Biochemist: What is the starting design, and how does it sit? The target is a PPC domain-containing protein from Xanthomonas: TDAKAALEAVLVEPCDPATESCAPTAIALTNKAPLAGLSGTYGSSTLYSFEAKAGAVLSFMTYGGTGDVSVYVSYEAEPSATSFDAKSTRPGNSETVRFTAPKAGTYYIKLVGASDYAKLTLVARQ

The starting design is a 63-residue minibinder: MSEKEKLEALKEKLKKAKSIFEFYEIVLDFKIENGLDYEADDYLRELKRNGEINPDDYSENLQ

The predicted pose of the binder on its target:
């Protein structure tokens, strides 16, 4: 229990939203590896990340399924509907965000339900 | 080539796709190469409506 208690103390200490900013939990995307079967409710959000290289065109695309999803993307920061580097908020689930000259580092991608959505695929490609 | 000719060529490539993932790789390649993101999406919606493509019918989507 000593090792478990120490591990739990570390986990609690870095992420206490009542008193501190918590680093967001993000699901890592892999280049050219679609992540299928995604769902969410109206107004919900889910955060993804992608480790980009500089210079090669970087694209994020959603497609398929049902409903209406919106996509927000930021470099090295969690995006939101009011704070983003790029977005795609078209009706339906066909969304594309592209960076023609990306920086090396972590891109964060937030999917927000503009309605309930289901069976959505998200892919990052560079 | 004209936008119409590019879109017709896209349609012919999409008819050869063997999976939903290949289908949308072709779409993404087209968007990156031509910068016709909205135009491609609108065209695909029309093709789906008139039955010329059936992306929802790939086995990966019939879960």
């Amino acid at each position: 229990t000593d090792a478990k208690a120490a591990l739990e103390a570390v986990l609690v200490e870095p992420c206490d939203p009542a008193t501190e900013s918590c680093a967001p939990t993000a699901i890592a995307l892999t280049n050219k590896a679609p992540l299928a079967g995604l769902s969410g409710t109206y107004g919900s959000s889910t955060l993804y990340s992608f480790e980009a290289k500089a210079g090669a065109v970087l694209s994020f695309m959603t497609y398929g399924g049902t409903g209406d999803v919106s996509v927000y993307v930021s470099y090295e920061a969690e995006p939101s509907a009011t704070s983003f580097d790029a977005k795609s908020t078209r009706p339906g689930n066909s969304e594309t965000v592209r960076f023609t000259a990306p920086k090396a580092g972590t891109y964060y991608i937030k999917l927000v339900g503009a309605s309930d959505y289901a069976k959505l695929t998200l892919v990052a490609r560079q | 080539m004209s936008e119409k000719e590019k879109l017709e060529a896209l349609k012919e490539k999409l008819k050869k796709a063997k999976s939903i993932f290949e289908f949308y790789e072709i779409v993404l390649d087209f968007k990156i190469e031509n910068g016709l993101d909205y135009e491609a999406d609108d065209y695909l919606r029309e093709l789906k409506r008139n039955g010329e493509i059936n992306p929802d019918d790939y086995s990966e989507n019939l879960q």

Structural biologist: The structures and the changes in binding are all computed, with no measurement to confirm them. The binder lays helices 2 and 3 against target strands and nearby loops. From helix 2, F21 rests on the target's P34, Y24 on M61 and Y63, and L28 on M61 and R125, while K31 hydrogen-bonds to T96. The binder's acids pair with target arginines: D29 with R125, D37 with R98, and D41 and D42 with R90.

Biochemist: The first trial is D37→L, in helix 3. What happens?

Structural biologist: Predicted affinity rises sharply. The aspartate's salt bridge to the target's R98 gives way to leucine packing against T96 and R98, plausibly because both offer some nonpolar surface. The binder's K31 also gains a backbone hydrogen bond with R98, and I32 settles against the target's V57 and S59. This becomes the reference, the best design so far, on which further edits are made.

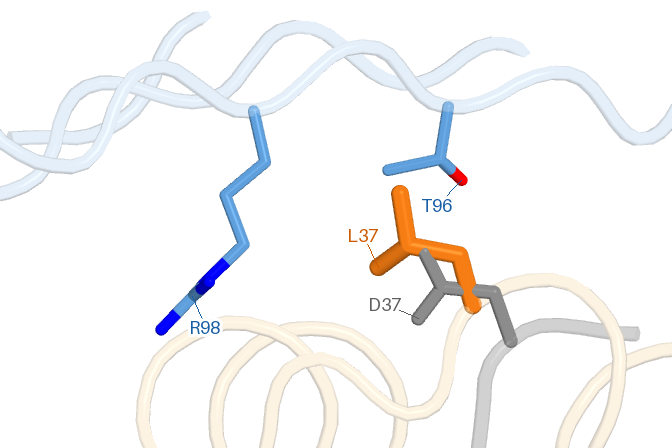
D37→L beside the target's T96 and R98, with the old side chain gray, the new one orange and target residues blue. Here and below, any dashes link polar atoms that lie close in one sampled model; only those that persist from model to model count as bonds in the text.

Biochemist: What about D29→S in helix 2 with D41→H in helix 3?

Structural biologist: That is expected to hurt badly, and no reliable binding arrangement emerges. In the reference, D29 pairs with the target's R125, while D41 only grazes R90, S94 and T96. Removing two acids opposite arginines may be the trouble, but their effects can't be separated.

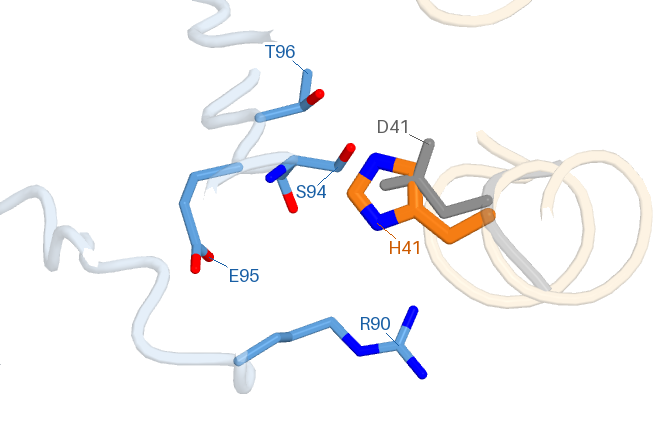
D41→H, overlaid on the reference's pose, with the target's R90, S94, E95 and T96.

Biochemist: And I20→Q in helix 2, together with L37→F?

Structural biologist: Predicted affinity falls steeply, and the binder can't be placed with confidence. I20 lies against the target's Y63, and L37 against T96 and R98. Glutamine may be too polar for the first spot, or phenylalanine too bulky for the second.

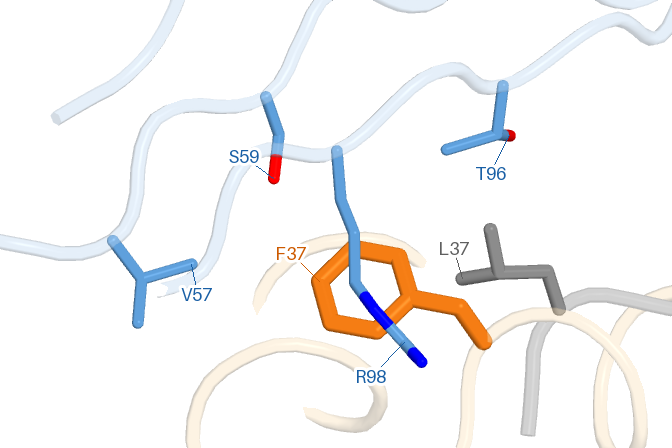
L37→F with the target's V57, S59, T96 and R98.

Biochemist: How do E25→D in helix 2 and R45→K in helix 3 fare?

Structural biologist: They are expected to help, and both enter the reference. E25 hardly reaches the target's R125, whereas the shorter aspartate forms a salt bridge with it. K45, like the arginine it replaces, keeps a positive charge near the target's R90, and the binder's I32 loses its packing on S59. The new bridge is a plausible cause, though neither edit is tested alone.

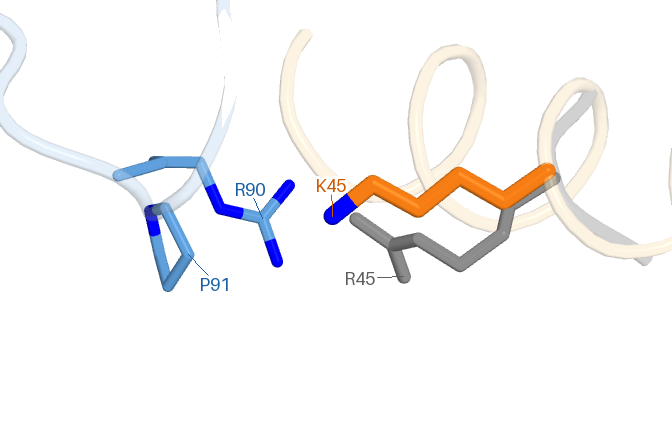
R45→K near the target's R90 and P91.

Biochemist: What does L28→M do, in helix 2?

Structural biologist: It brings a large fall in predicted affinity. Leucine sits on the target's M61 and R125, and the longer methionine also reaches S59 and V123. Nearby, the binder's K31 comes off M61, while D25 and I32 gain contacts. Touching more of the target doesn't guarantee a better design.

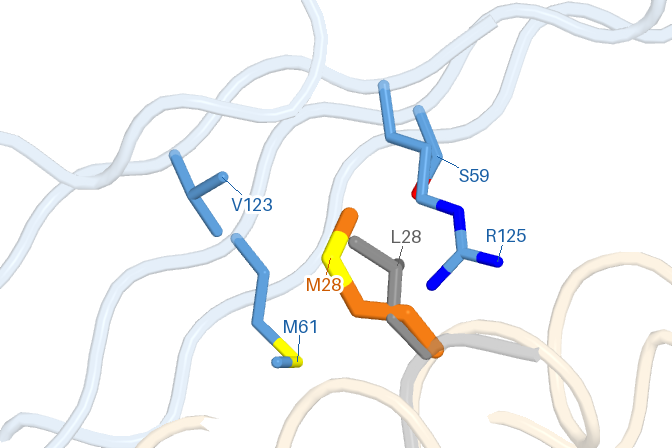
L28→M among the target's S59, M61, V123 and R125.

Biochemist: And L62→P, in the binder's tail?

Structural biologist: It is expected to hurt. Neither residue keeps a steady hold on the target, so the contacts offer no explanation.

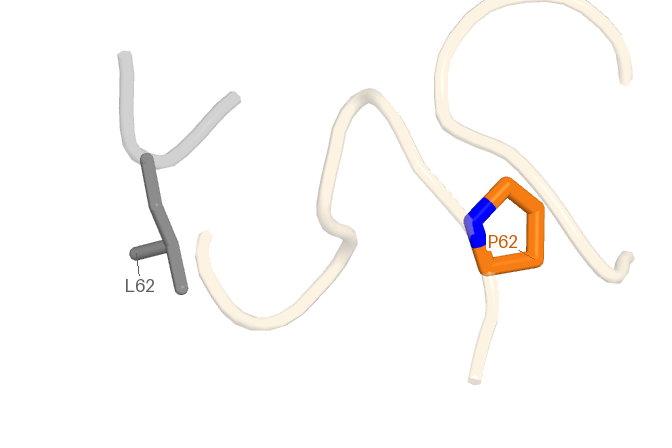
L62→P, with the old binder overlaid on the new pose and no target residue near enough to draw.

Biochemist: What comes of I20→T with F21→D, both in helix 2?

Structural biologist: Predicted affinity falls. Position 20 loses its faint contact with the target's Y63. F21 stacks against P34, but aspartate leaves that proline and merely brushes Y63. An aromatic ring suits a proline's nonpolar face, so that loss is the likelier cause, though the edits come together.

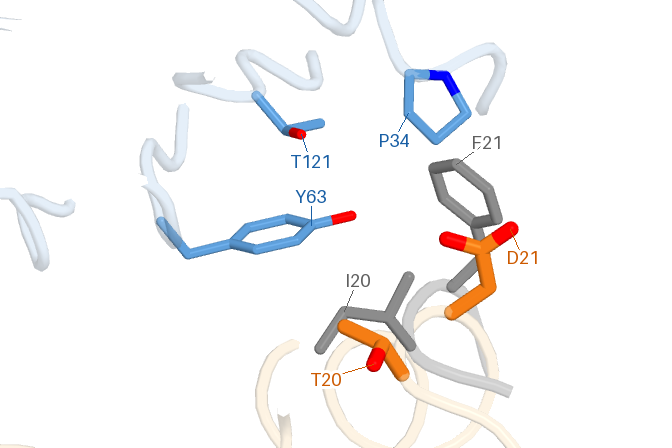
F21→D and I20→T with the target's P34, Y63 and T121.

Biochemist: Staying in helix 2, what about D25→Y with E33→R?

Structural biologist: The pair is expected to hurt a great deal, and no dependable complex is predicted. Tyrosine can't reproduce D25's salt bridge with the target's R125. E33 lies at the fringe of R98, so an arginine there could add repulsion. Either edit may be responsible.

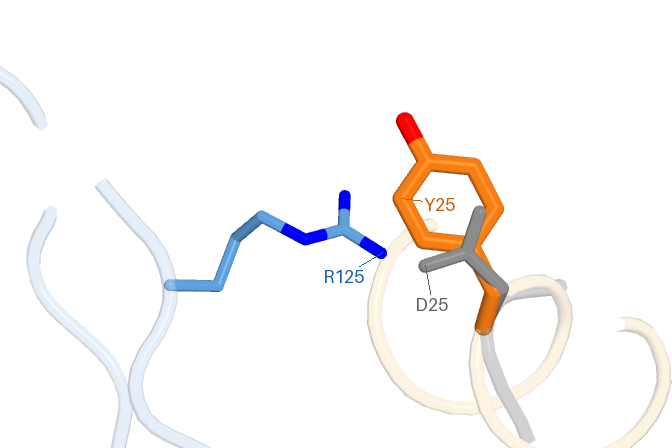
D25→Y, overlaid on the reference's pose, beside the target's R125.

Biochemist: And D42→R alone, in helix 3?

Structural biologist: Predicted affinity drops sharply, with no trustworthy placement of the binder. D42 forms a salt bridge with the target's R90. Reversing the charge presumably exchanges that attraction for repulsion.

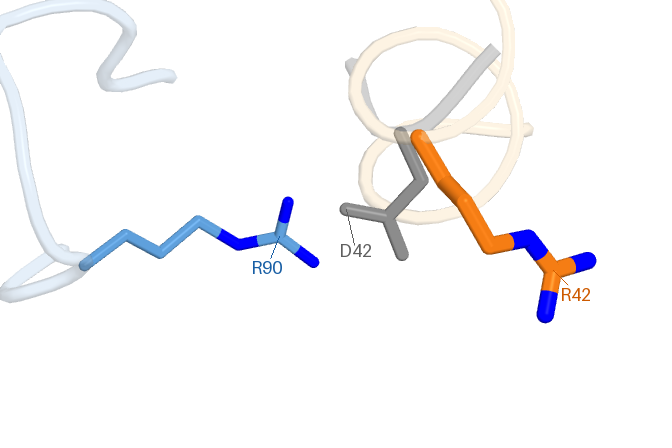
D42→R beside the target's R90.

Biochemist: What happens with L37→D, restoring the starting residue, plus I53→L in a loop?

Structural biologist: Predicted affinity rises, and this becomes the reference. Where leucine packs on the target's T96 and R98, aspartate keeps the T96 contact and recovers the R98 salt bridge. Position 53 has no lasting target contact either way. The binder's Y38 gains a hydrogen bond to S88, D41 packs on S94, and D25 gains a backbone hydrogen bond with R125, while I32 loses several contacts.

Leucine's earlier advantage may depend on the rest of the binder, which has since changed. With I53→L included, the aspartate can't take sole credit.

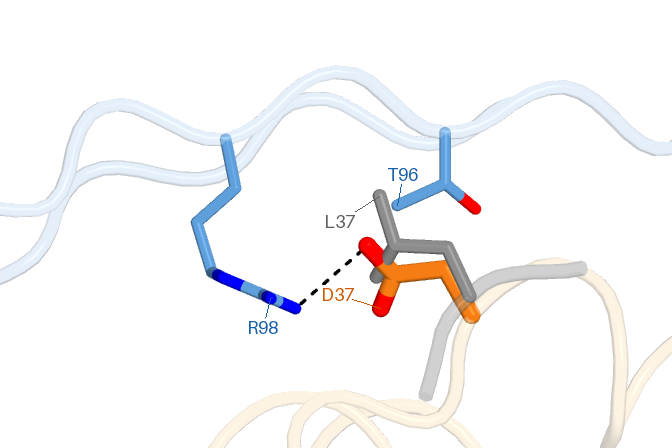
L37→D with the target's T96 and R98.

Biochemist: What does L28→M do on this reference?

Structural biologist: Predicted affinity is essentially unchanged, so leucine stays. Methionine adds the target's S59 to the M61 and R125 contacts. The binder's I32 gains V57, but F21 loses A36, K31 loses M61 and D37 loses T96. Gains and losses may balance here.

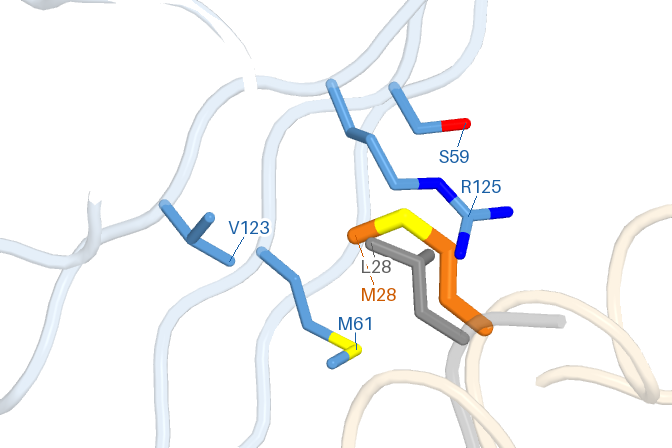
L28→M with the target's S59, M61, V123 and R125.

Biochemist: How about G35→I, in the loop between helices 2 and 3, with D42→W?

Structural biologist: A large fall in affinity is predicted. Isoleucine only skims the target's R98, where glycine has no steady contact. Tryptophan gives up D42's salt bridge and finds no stable partner. The binder's D41 takes over the pairing with R90, but Y38 loses its hydrogen bond to S88. This again suggests that position 42 needs its acid, although replacing a loop glycine could also strain the backbone.

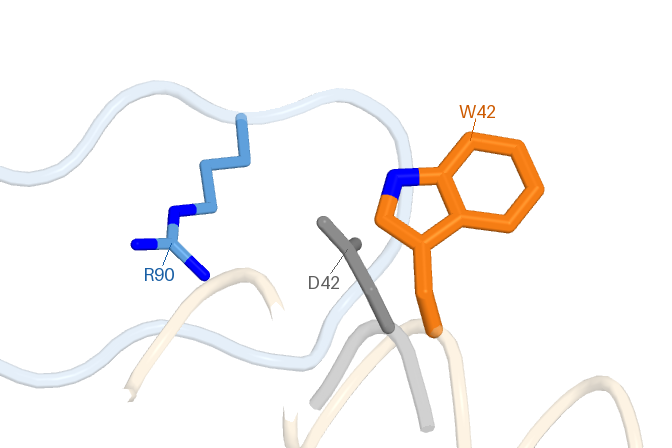
D42→W beside the target's R90.

Biochemist: And Y24→F with L28→M, in helix 2?

Structural biologist: Together they are expected to hurt considerably. Phenylalanine keeps tyrosine's packing on the target's M61 and Y63, and methionine spreads beyond leucine's contacts to S59, F60 and V123. The binder's D41 leaves S94. Since L28→M alone is neutral on this reference, losing the tyrosine hydroxyl probably matters, at least alongside methionine. The contacts don't show why.

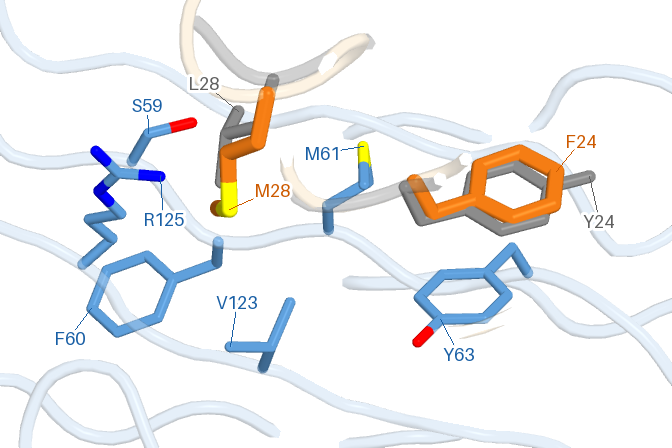
L28→M and Y24→F with the target's S59, F60, M61, Y63, V123 and R125.

Biochemist: What about L62→P on the present reference?

Structural biologist: This time it is expected to help, and it joins the reference. Position 62 still makes no steady target contact before or after, so the reversal is unexplained. It gives no general rule about proline in the tail.

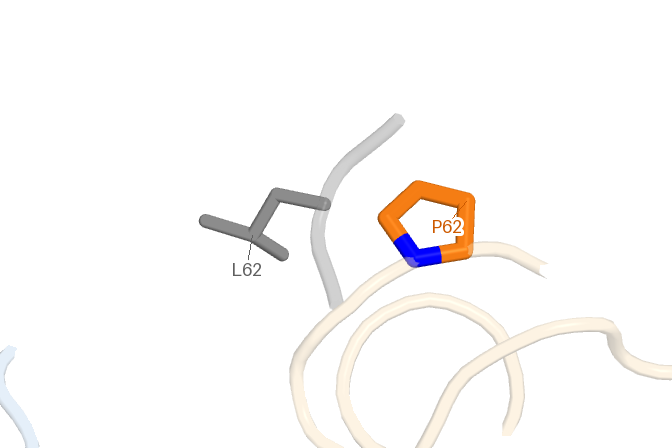
L62→P, with the old binder superimposed on the new pose and no target residue within drawing range.

Biochemist: How do D29→N and D41→Q fare?

Structural biologist: Predicted affinity falls a long way, and the binder's placement becomes uncertain. In the reference, D29 bridges to the target's R125 and D41 rests on S94. Amides can still hydrogen-bond but carry no charge. Both trials that replace these two acids go poorly, suggesting that at least one charge matters.

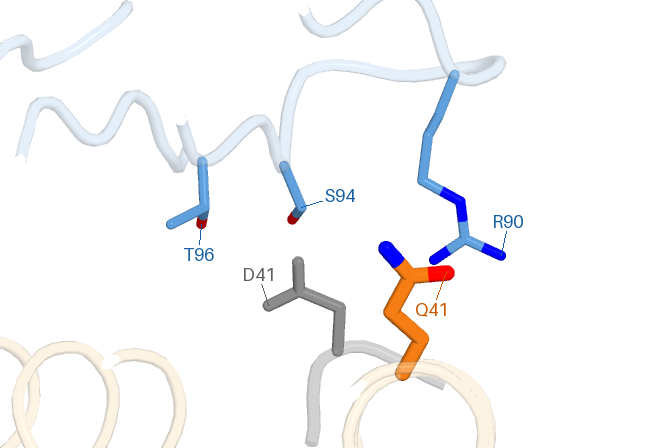
D41→Q, overlaid on the reference's pose, with the target's R90, S94 and T96.

Biochemist: And I32→V, in helix 2?

Structural biologist: It makes little difference to predicted affinity, and isoleucine stays. By now I32 only brushes the target's S59, R98 and R125, and valine does likewise, adding V57. The binder's D25 regains a salt bridge with R125 and K31 packs on T96, without clear benefit. Such a peripheral position can apparently spare a carbon.

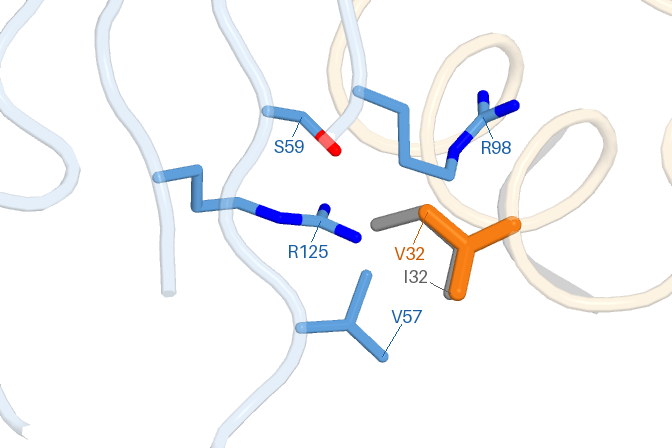
I32→V with the target's V57, S59, R98 and R125.

Biochemist: What does L28→A do?

Structural biologist: It is expected to hurt severely. Alanine still touches the target's M61 and R125, but with much less surface, probably leaving the patch underfilled. The binder's F21 also loses A36, and small gains by K31 and I32 don't compensate.

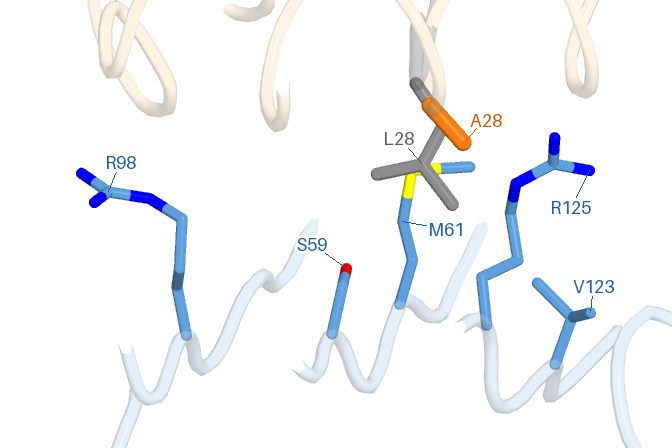
L28→A with the target's S59, M61, R98, V123 and R125.

Biochemist: Which design is best overall?

Structural biologist: The one carrying E25→D, R45→K, I53→L and L62→P, with aspartate restored at 37. Its predicted affinity is far above the starting design's, and its interface is modelled with confidence: MSEKEKLEALKEKLKKAKSIFEFYDIVLDFKIENGLDYEADDYLKELKRNGELNPDDYSENPQ

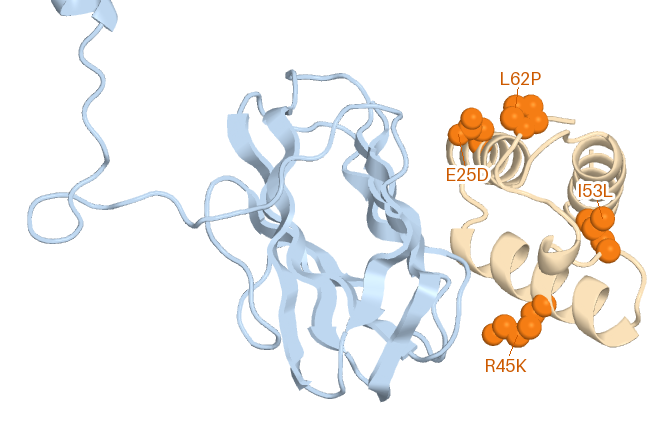
The whole final complex, with the target pale blue, the binder pale orange and side chains that differ from the start as orange spheres.

Biochemist: So what does this target want from a binder?

Structural biologist: The predictions favor nonpolar packing on the target's strands, flanked by acids facing its arginines. On helix 2, that means an aromatic F21 on the target's P34 and A36, Y24 on M61 and Y63, and L28 on M61 and R125. At 28, alanine seems too small and methionine never improves on leucine. K31 adds packing on M61 and a hydrogen bond to T96.

They also favor the binder's D29 and D42 for salt bridges with R125 and R90, with D25 hydrogen-bonded to R125 through backbone. Y38 lies on R90 and bonds to S88, and D41 rests on S94. Position 37, facing T96 and R98, takes aspartate or leucine depending on context, and 32 tolerates valine.

The predictions argue against stripping out the acids at 25, 29, 41 and 42, though only 42 is tested alone. Above all, they disfavor turning that acid into a positive charge opposite the target's R90.